A nanobody against small ribosomal subunit protein bS16

The starting design is a 124-residue nanobody that sits against small ribosomal subunit protein bS16 mainly through its CDR3 loop. All structures and binding outcomes here are computed predictions, not measurements.

Target sequence: MVRLRLTRVGKKKQPSYRLVAANSTSPRDGRFIEILGHYNPLTDPPTVVFKEDKILAWLQKGAQPTDAVKQLLVTGGIWQKFTGKEHKWPEPPKQEPAPSPAPEASVPSEAVKEPVETA

Starting design: QVQLVESGGGLVQAGDSLTLSCAASGRTDSIGVMGWFRQHPGKEREFVASINWRDGRTYYADSVKGRFTISRDDVKNMVYLQMNSLKPEDTAVYYCAASFLDFPMRYVKWYPYWGQGTQVTVSS

Structure prediction before any mutation:
């Protein structure tokens, strides 16, 4: 079975990752079939460079991404091209527009701590 | 899918302590990092702390280092943020976040799962 996984490269204080296709029997030793991209979380913004056509070809052959790789593929839109469907993570609450001082009622917990009106 | 629920926020006075909790459910065995972010009024969410799920390493923003402690209970799938010596500038909505990546990431973009947030207000 072929897996798509991240392999750590770089120095101890400058870690970066390659996306690789590898046999599942080759866990972490660096033996891999093909390099599919790289990911550097330390740059600002983080660098993500994926070879989309190669990744899609492996996925169509049944290669299984790790959850970490799938997360990156979804973020970059490649997973959605493979499935033909939207992929939604549960979205957090959105930021409010640039707020003025929050209205006193924007945080109901204030009323809970001080039973001011609940009498 | 991973669901996150924060609790423990509230109103406290400067110098007080408060512990936030985050319960994770769903595909929790795939989590690589969990963290806490906070959002001050009118600002973007900022990194507070993270914990590597595999090796337990912790990382902190400079503004909270020495005062806040992130910890985990991997049996209960809980993450905690112990906040000591609270200051008015710690007032924010605090969010729990989870990622399948195993490197500590300080960017909101790299966390697919978020809780609803819990308000922490520190009066002077």
């Amino acid at each position: 079975m072929v897996r798509l996984r991240l392999t750590r490269v770089g120095k101890k204080k400058q870690p970066s990752y390659r996306l690789v296709a590898a046999n599942s029997t080759s866990p972490r030793d660096g033996r891999f079939i093909e390099i599919l991209g790289h990911y550097n979380p330390l740059t600002d913004p983080p660098t993500v460079v994926f070879k989309e056509d190669k990744i899609l070809a492996w996925l169509q052959k049944g290669a299984q991404p790790t959850d970490a790789v799938k997360q990156l593929l979804v973020t970059g839109g490649i997973w959605q091209k493979f499935t033909g469907k939207e992929h939604k993570w549960p979205e957090p609450p959105k930021q409010e527009p640039a707020p003025s001082p929050a209205p006193e009622a924007s945080v109901p917990s204030e009323a809970v701590k001080e039973p001011v009106e609940t009498a | 899918q991973v669901q996150l629920v924060e609790s423990g926020g509230g109103l406290v006075q400067a110098g007080d302590s408060l512990t936030l909790s985050c319960a994770a459910s769903g595909r929790t065995d795939s989590i690589g990092v969990m963290g806490w972010f906070r959002q001050h009024p009118g600002k973007e969410r900022e990194f507070v702390a993270s914990i590597n799920w595999r090796d337990g390493r912790t990382y902190y923003a400079d503004s909270v280092k020495g005062r806040f402690t992130i910890s985990r209970d991997d049996v209960k799938n809980m993450v905690y943020l112990q906040m000591n010596s609270l200051k008015p500038e710690d007032t924010a909505v605090y969010y729990c976040a989870a990622s399948f990546l195993d490197f500590p990431m300080r960017y909101v973009k790299w966390y697919p799962y978020w809780g609803q947030g819990t308000q922490v207000t520190v009066s002077s």

Residues are numbered sequentially along each chain, without an antibody numbering scheme. In CDR3, Ser99, Phe100, Leu101, Trp110 and Pro112 gather around Gln71 on a target helix. The binder's Phe103 and Tyr107 meet the target loop from Pro41 to Pro46, while its Tyr113 rests on target Trp89 and Pro90. From CDR1, Arg27 and Ser30 reach target Asp67, and several framework residues touch the target between Pro92 and Gln95.

The first mutant combines R27Y, S99G and L101D, and its engagement with the target likely fades. It has no reliable modeled pose. The edits remove side chains that form a salt bridge with target Asp67, a hydrogen bond to Gln71, and packing against Ala68, Gln71 and Leu72. Burying aspartate in place of leucine could be costly, but the effects cannot be separated. The starting design remains the current lead.

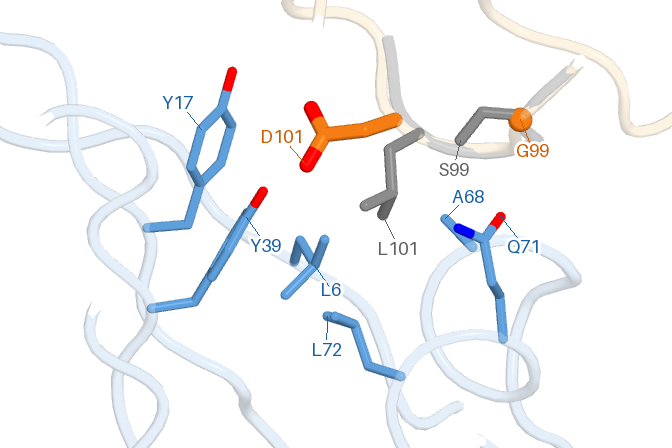
L101D and S99G laid onto the earlier pose near target Tyr39, Ala68, Gln71 and Leu72, with old side chains gray, new ones orange and target residues blue. Each close-up shows one of several predicted models, with close polar atoms joined by dashes; only those that persist from model to model count as bonds in the text.

By the model's reckoning, the P112V mutant is a stronger binder than the current lead. Valine touches target Gln71 and Trp89 just as proline does, so the contacts alone do not explain the gain. The pose shifts, perhaps because removing the proline ring frees the backbone while preserving nonpolar bulk. The edit is carried forward.

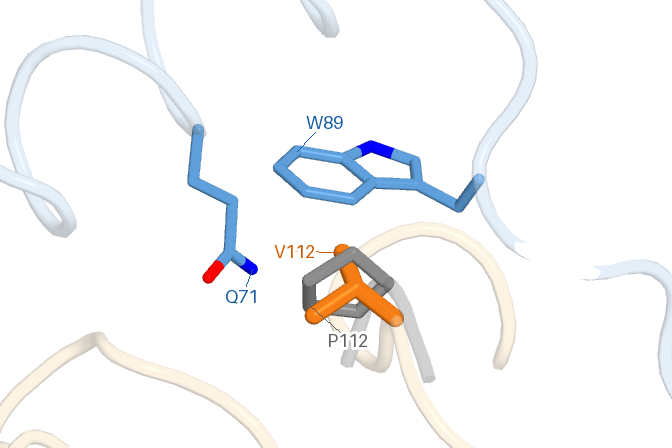
P112V beside target Gln71 and Trp89.

Together, F103Y, M105R and W110Y are predicted to be favorable for binding. Where the binder's Met105 only grazes target Pro41, arginine lies against Leu42 and hydrogen-bonds to the backbone of Pro41, Leu42 and Thr43. Its guanidinium group suits a loop's exposed carbonyls.

Elsewhere, packing shrinks: the binder loses target Leu42 at position 103, Tyr39 at position 101, and Val48, Leu72 and Thr75 at position 110. The new hydrogen bonds may outweigh these losses, though no edit is tested alone. All three enter the current lead.

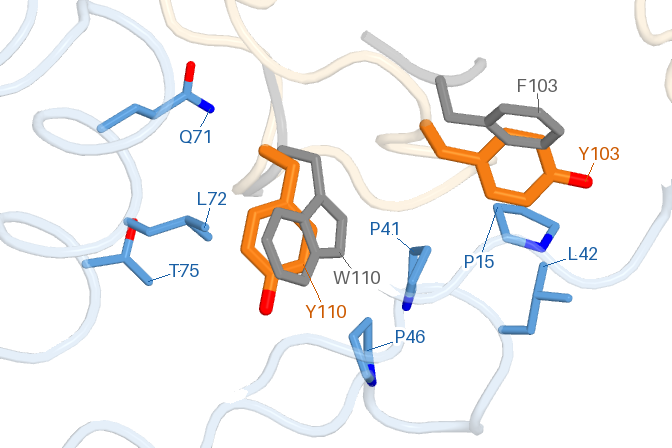
W110Y and F103Y near target Pro15, Pro41, Pro46 and Leu72, with the old binder laid onto the new pose.

With L101R, Y103K and Y107W, predicted binding trails far behind that of the current lead. No dependable pose emerges. Two positive charges replace side chains that pack on largely nonpolar target surface, including Leu72 and Pro15, and position 107 gives up the tyrosine that hydrogen-bonds to target Asp44. Any of these could contribute, and none is kept.

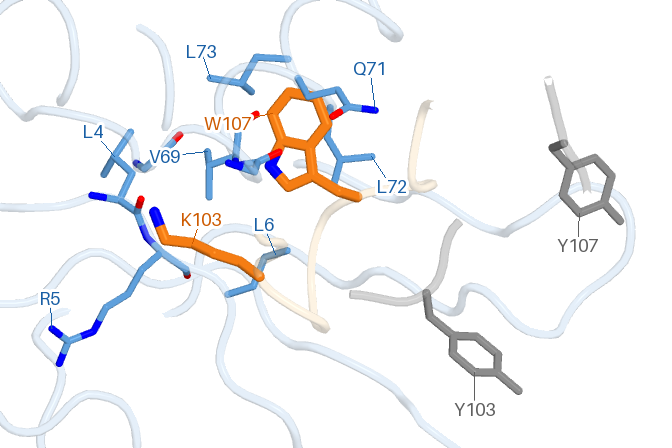
Y107W and Y103K laid onto the earlier pose, with target residues including Leu6, Ala68, Gln71 and Leu72.

Y113L likely favors complex formation. Leucine keeps target Pro90 but releases Trp89, and the binder's Trp114 leaves target Pro92. In the shifted pose, target Tyr39 gains packing from binder Leu101 and a hydrogen bond from the backbone of binder Asp102. The smaller side chain may let CDR3 settle better elsewhere, and it joins the current lead.

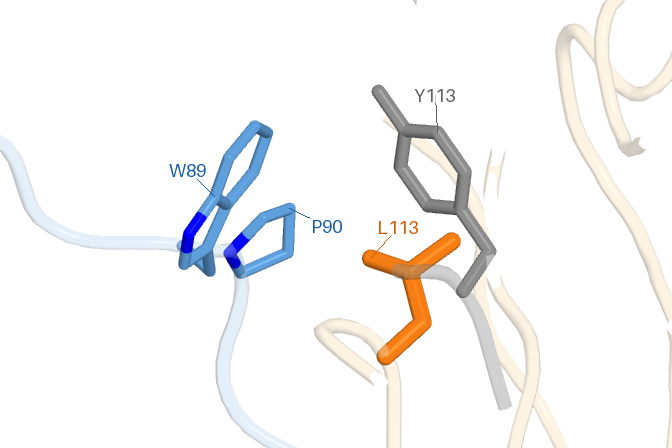
Y113L beside target Trp89 and Pro90.

The L101I mutant likely binds on a par with the current lead. Isoleucine covers the same target residues, Tyr39, Ala68, Gln71 and Leu72, and a shift returns binder Trp114 to target Pro92. This patch appears to accept either aliphatic shape. Leucine stays.

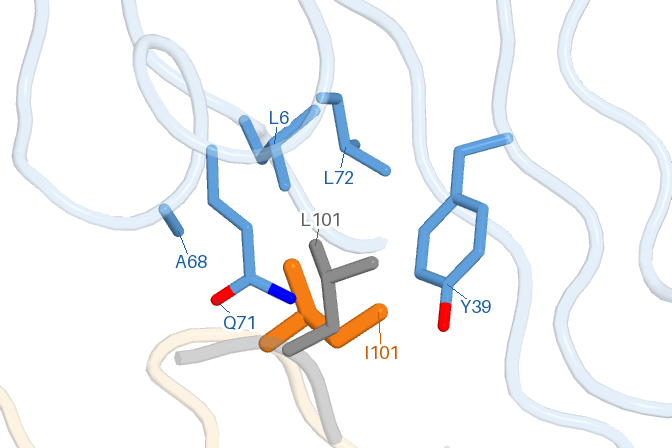
L101I among target Leu6, Tyr39, Ala68, Gln71 and Leu72.

With F100L, engagement with the target likely weakens. Leucine retains target Asp67, Gln71 and Trp89 but misses Ala68. As the pose adjusts, Asp67 trades its hydrogen bond with binder Ser30 for a salt bridge with binder Arg27. The broad phenyl ring probably fills this space better, and it is retained.

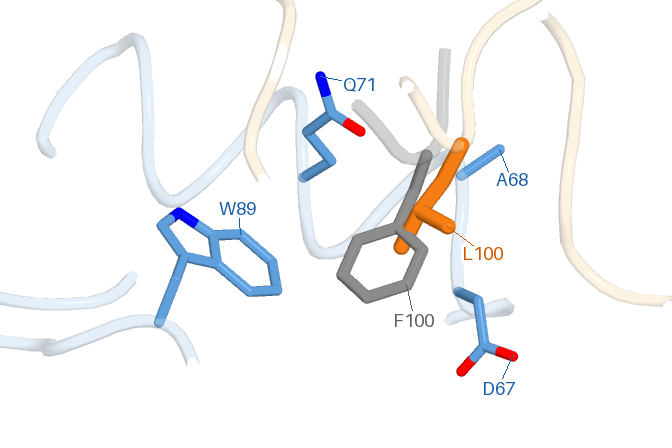
F100L against target Asp67, Ala68, Gln71 and Trp89.

The V112A mutant is, in the model's estimate, a much weaker binder than the current lead. Alanine still touches target Gln71 and Trp89 in a shifted pose, so no lost partner accounts for the drop. With two fewer methyl groups, it may fill the space between them poorly. Valine stays.

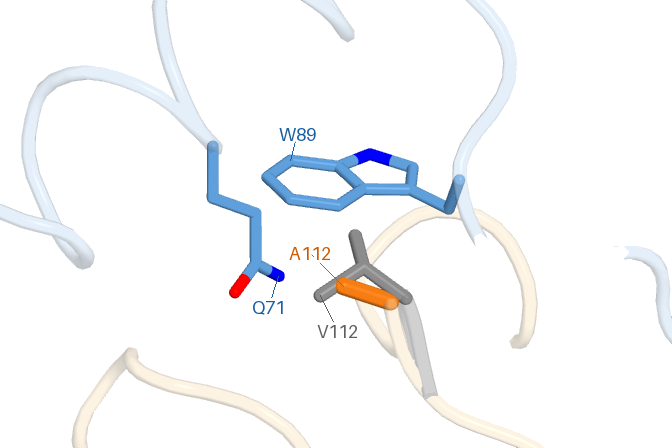
V112A near target Gln71 and Trp89, with the old binder laid onto the new pose.

The combination of R105M, Y107E and V112K is predicted to be highly unfavorable for binding. The mutant cannot be placed with confidence, leaving only chemical inference. Methionine cannot donate arginine's hydrogen bonds, glutamate would bring like charge toward target Asp44, and lysine would put a charge where valine packs on target Trp89. The current lead is unchanged.

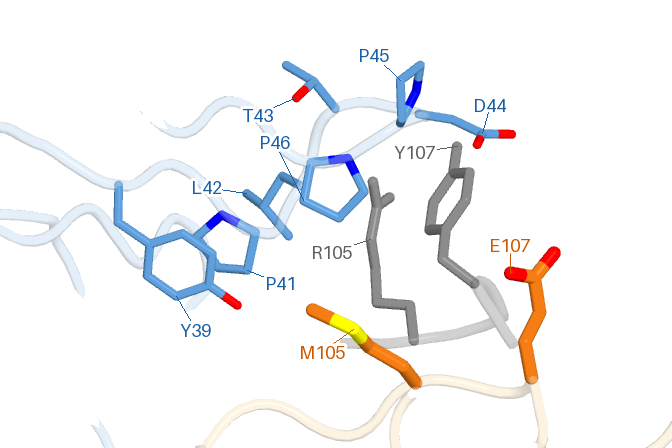
R105M and Y107E with target Tyr39 and the loop from Pro41 to Pro46.

Modeled binding by the Y103V mutant falls short of the current lead's. Tyrosine spans target Pro15, Tyr17 and Pro41, whereas valine reaches only Pro41, and the backbone of binder Asp102 loses its hydrogen bond to target Tyr39. Aromatic faces pack well on proline rings, which may be why tyrosine serves better. The edit is dropped.

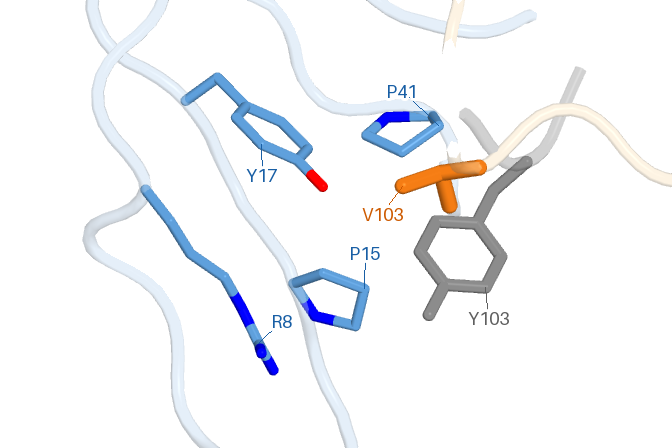
Y103V near target Arg8, Pro15, Tyr17 and Pro41.

Y103I, R105M and V112A together likely disfavor complex formation by a wide margin. The binder takes a different pose, in which its Ile103 misses target Tyr17 and its Met105 merely brushes Pro41, without arginine's hydrogen bonds to the loop. V112A is very costly alone and could explain much of the result. None of the three is kept.

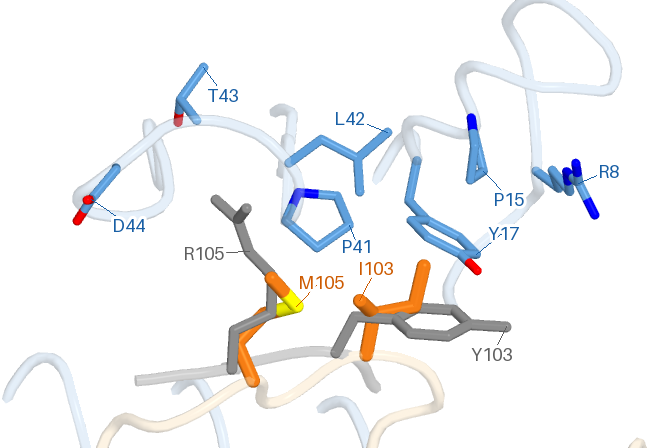
Y103I and R105M near target Pro15, Tyr17 and Pro41 through Asp44.

The L113P mutant likely binds far more loosely than the current lead. Proline makes no lasting target contact, giving up Pro90, and binder Asp102 loses its hold on target Tyr17 and Tyr39. New contacts from binder Tyr95 to target Pro93 and binder Tyr110 to target Leu72 evidently do not compensate. Proline may distort the base of CDR3, and leucine remains.

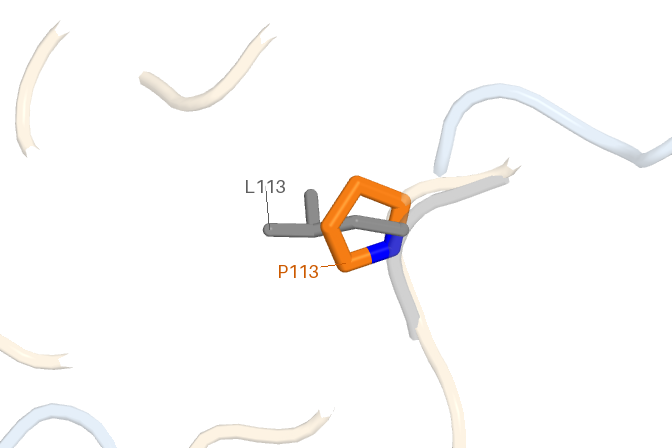
L113P with the old binder laid onto the new pose and no target residue near enough to draw.

With R54G, engagement with the target likely remains steady. This CDR2 arginine lies near the like charge of target Arg28, while glycine has no consistent contact. Removing the repulsion brings no clear benefit, perhaps because solvent already screens it. The current lead keeps arginine.

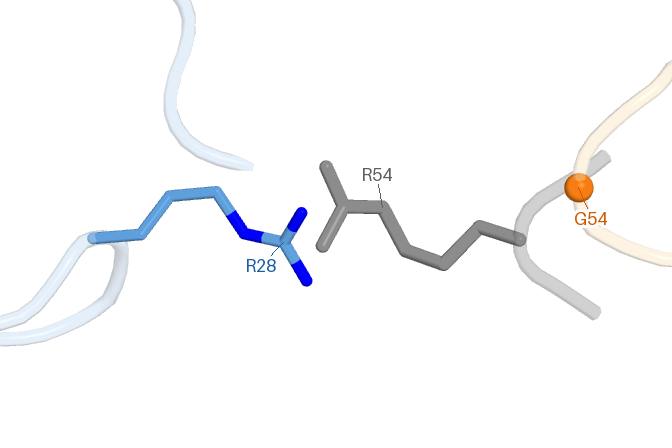
R54G near target Arg28.

By the model's reckoning, F100H makes a far weaker binder than the current lead. Histidine keeps the contacts with the target helix but loses Trp89. Binder Ser30 also loses its hydrogen bond to target Asp67, and binder Asp102 its packing on Tyr17 and backbone bond to Tyr39. Taken with F100L, this suggests that the site needs both ring size and nonpolar character. Phenylalanine stays.

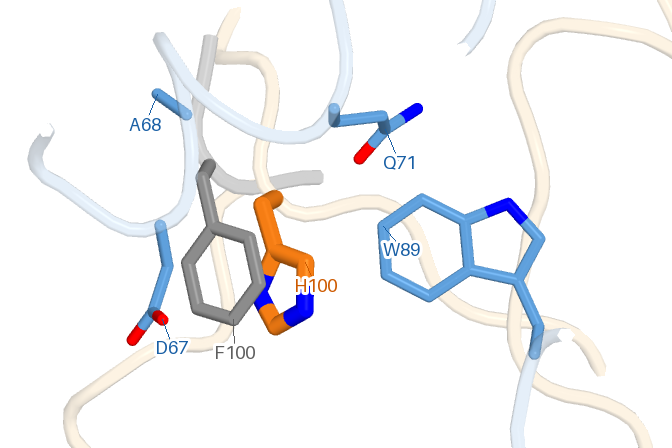
F100H against target Asp67, Ala68, Gln71 and Trp89.

R57Y is predicted to be neutral for binding. The CDR2 arginine only skims target Lys13 and Pro15, and tyrosine finds no stable partner, so this position seems peripheral. The edit is not carried forward.

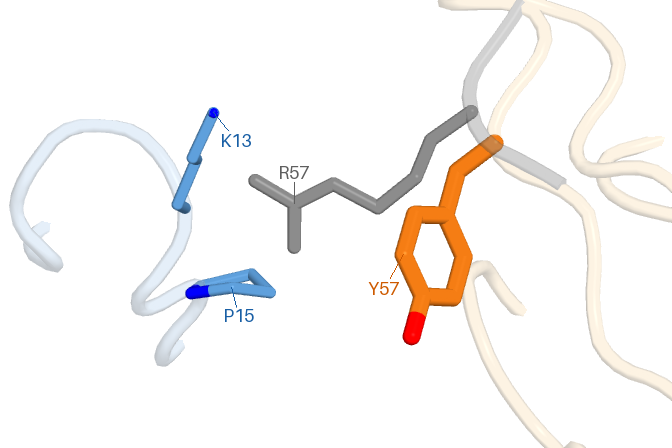
R57Y near target Lys13 and Pro15.

Computed binding by the Y110H mutant trails that of the current lead. Histidine preserves the packing on target Pro46 and the backbone hydrogen bond to Gln71. The pose shifts, however, and binder Arg105 loses target Pro41, Leu42 and Thr43. Tyrosine may help position that part of CDR3, and it is retained.

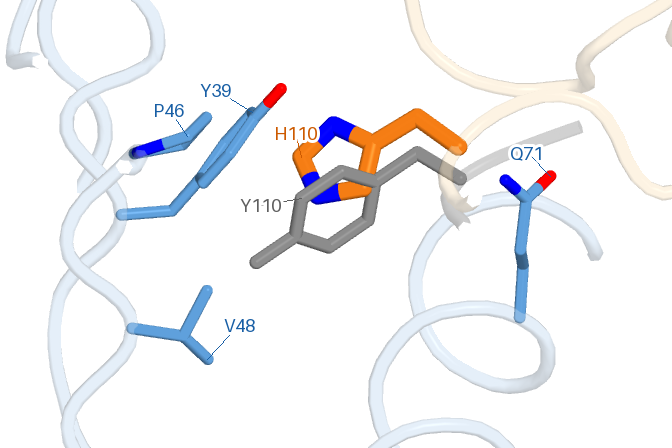
Y110H among target Tyr39, Pro46, Val48 and Gln71.

V33A likely favors complex formation. Neither valine nor alanine at this CDR1 position makes sustained contact with the target, so direct contacts offer no explanation. The pose shifts, possibly because a smaller side chain changes how the binder's own loops pack. This mutant becomes the current lead.

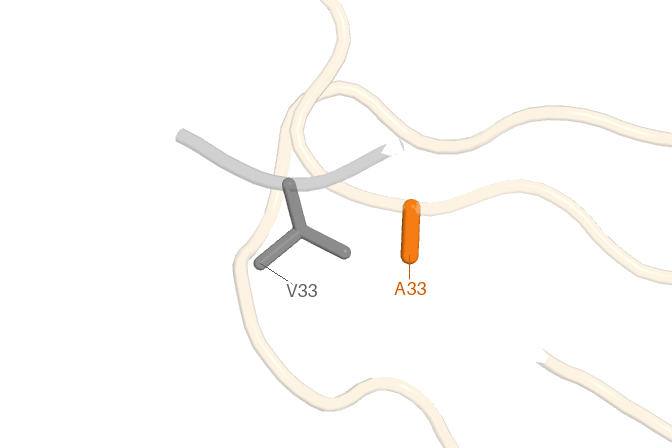
V33A, with no target residue near enough to draw.

The mutant carrying R57S, R105M and Y110W likely binds much more loosely than the current lead. Serine gives up only glancing contacts, and tryptophan adds packing on target Val48 and Leu72. Methionine forfeits arginine's hydrogen bonds to target Pro41 and Thr43, along with the salt bridge it now makes to Asp44, while binder Tyr107 slips off target Pro45. A weakened grip on this loop is a plausible cause, though not an isolated one. The edits are dropped.

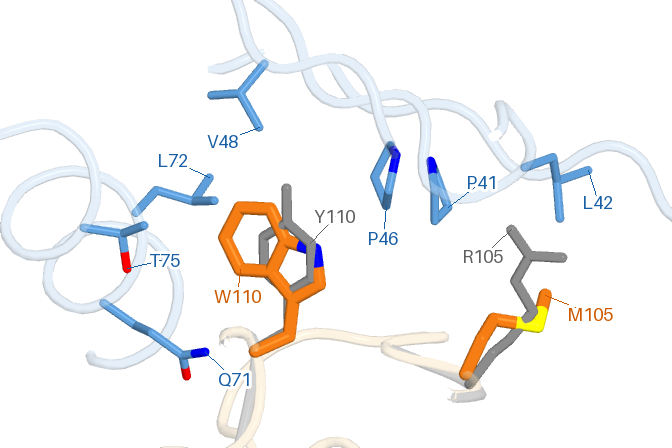
Y110W and R105M near target Pro41, Leu42, Val48 and Leu72, with the old binder laid onto the new pose.

The best design overall carries V33A, F103Y, M105R, W110Y, P112V and Y113L, and is predicted to bind far better than the starting design, with a confidently modeled interface.

Final design: QVQLVESGGGLVQAGDSLTLSCAASGRTDSIGAMGWFRQHPGKEREFVASINWRDGRTYYADSVKGRFTISRDDVKNMVYLQMNSLKPEDTAVYYCAASFLDYPRRYVKYYVLWGQGTQVTVSS

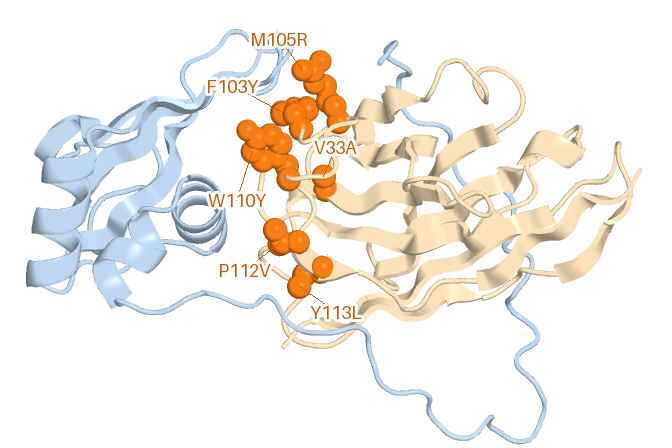
The whole final complex, with the target pale blue, the binder pale orange and the side chains that differ from the start as orange spheres.

The predictions favor a binder whose CDR3 lays nonpolar side chains around target Gln71 and Trp89. That means phenylalanine at binder position 100, leucine or isoleucine at 101, and valine at 112, with leucine at 113 against target Pro90. Hydrogen bonds border this packing, from binder Ser30, Ser99 and Asp102 to target Asp67, Gln71 and Tyr17, respectively.

Along the target loop from Pro41 to Pro46, the predictions favor tyrosines at binder positions 103, 107 and 110 to cover prolines, and arginine at 105 to meet the backbone and Asp44. Support for 105 and 107 comes only from combined edits and modeled contacts. Away from the contact surface, alanine is preferred to valine at 33, while the single edits at 54 and 57 matter little.

The changes to avoid, on these predictions, are smaller or more polar side chains at 100, alanine at 112, proline at 113, valine at 103 and histidine at 110. New charges at 101, 103, 107 or 112 are also suspect, since every combination containing one is predicted to bind worse.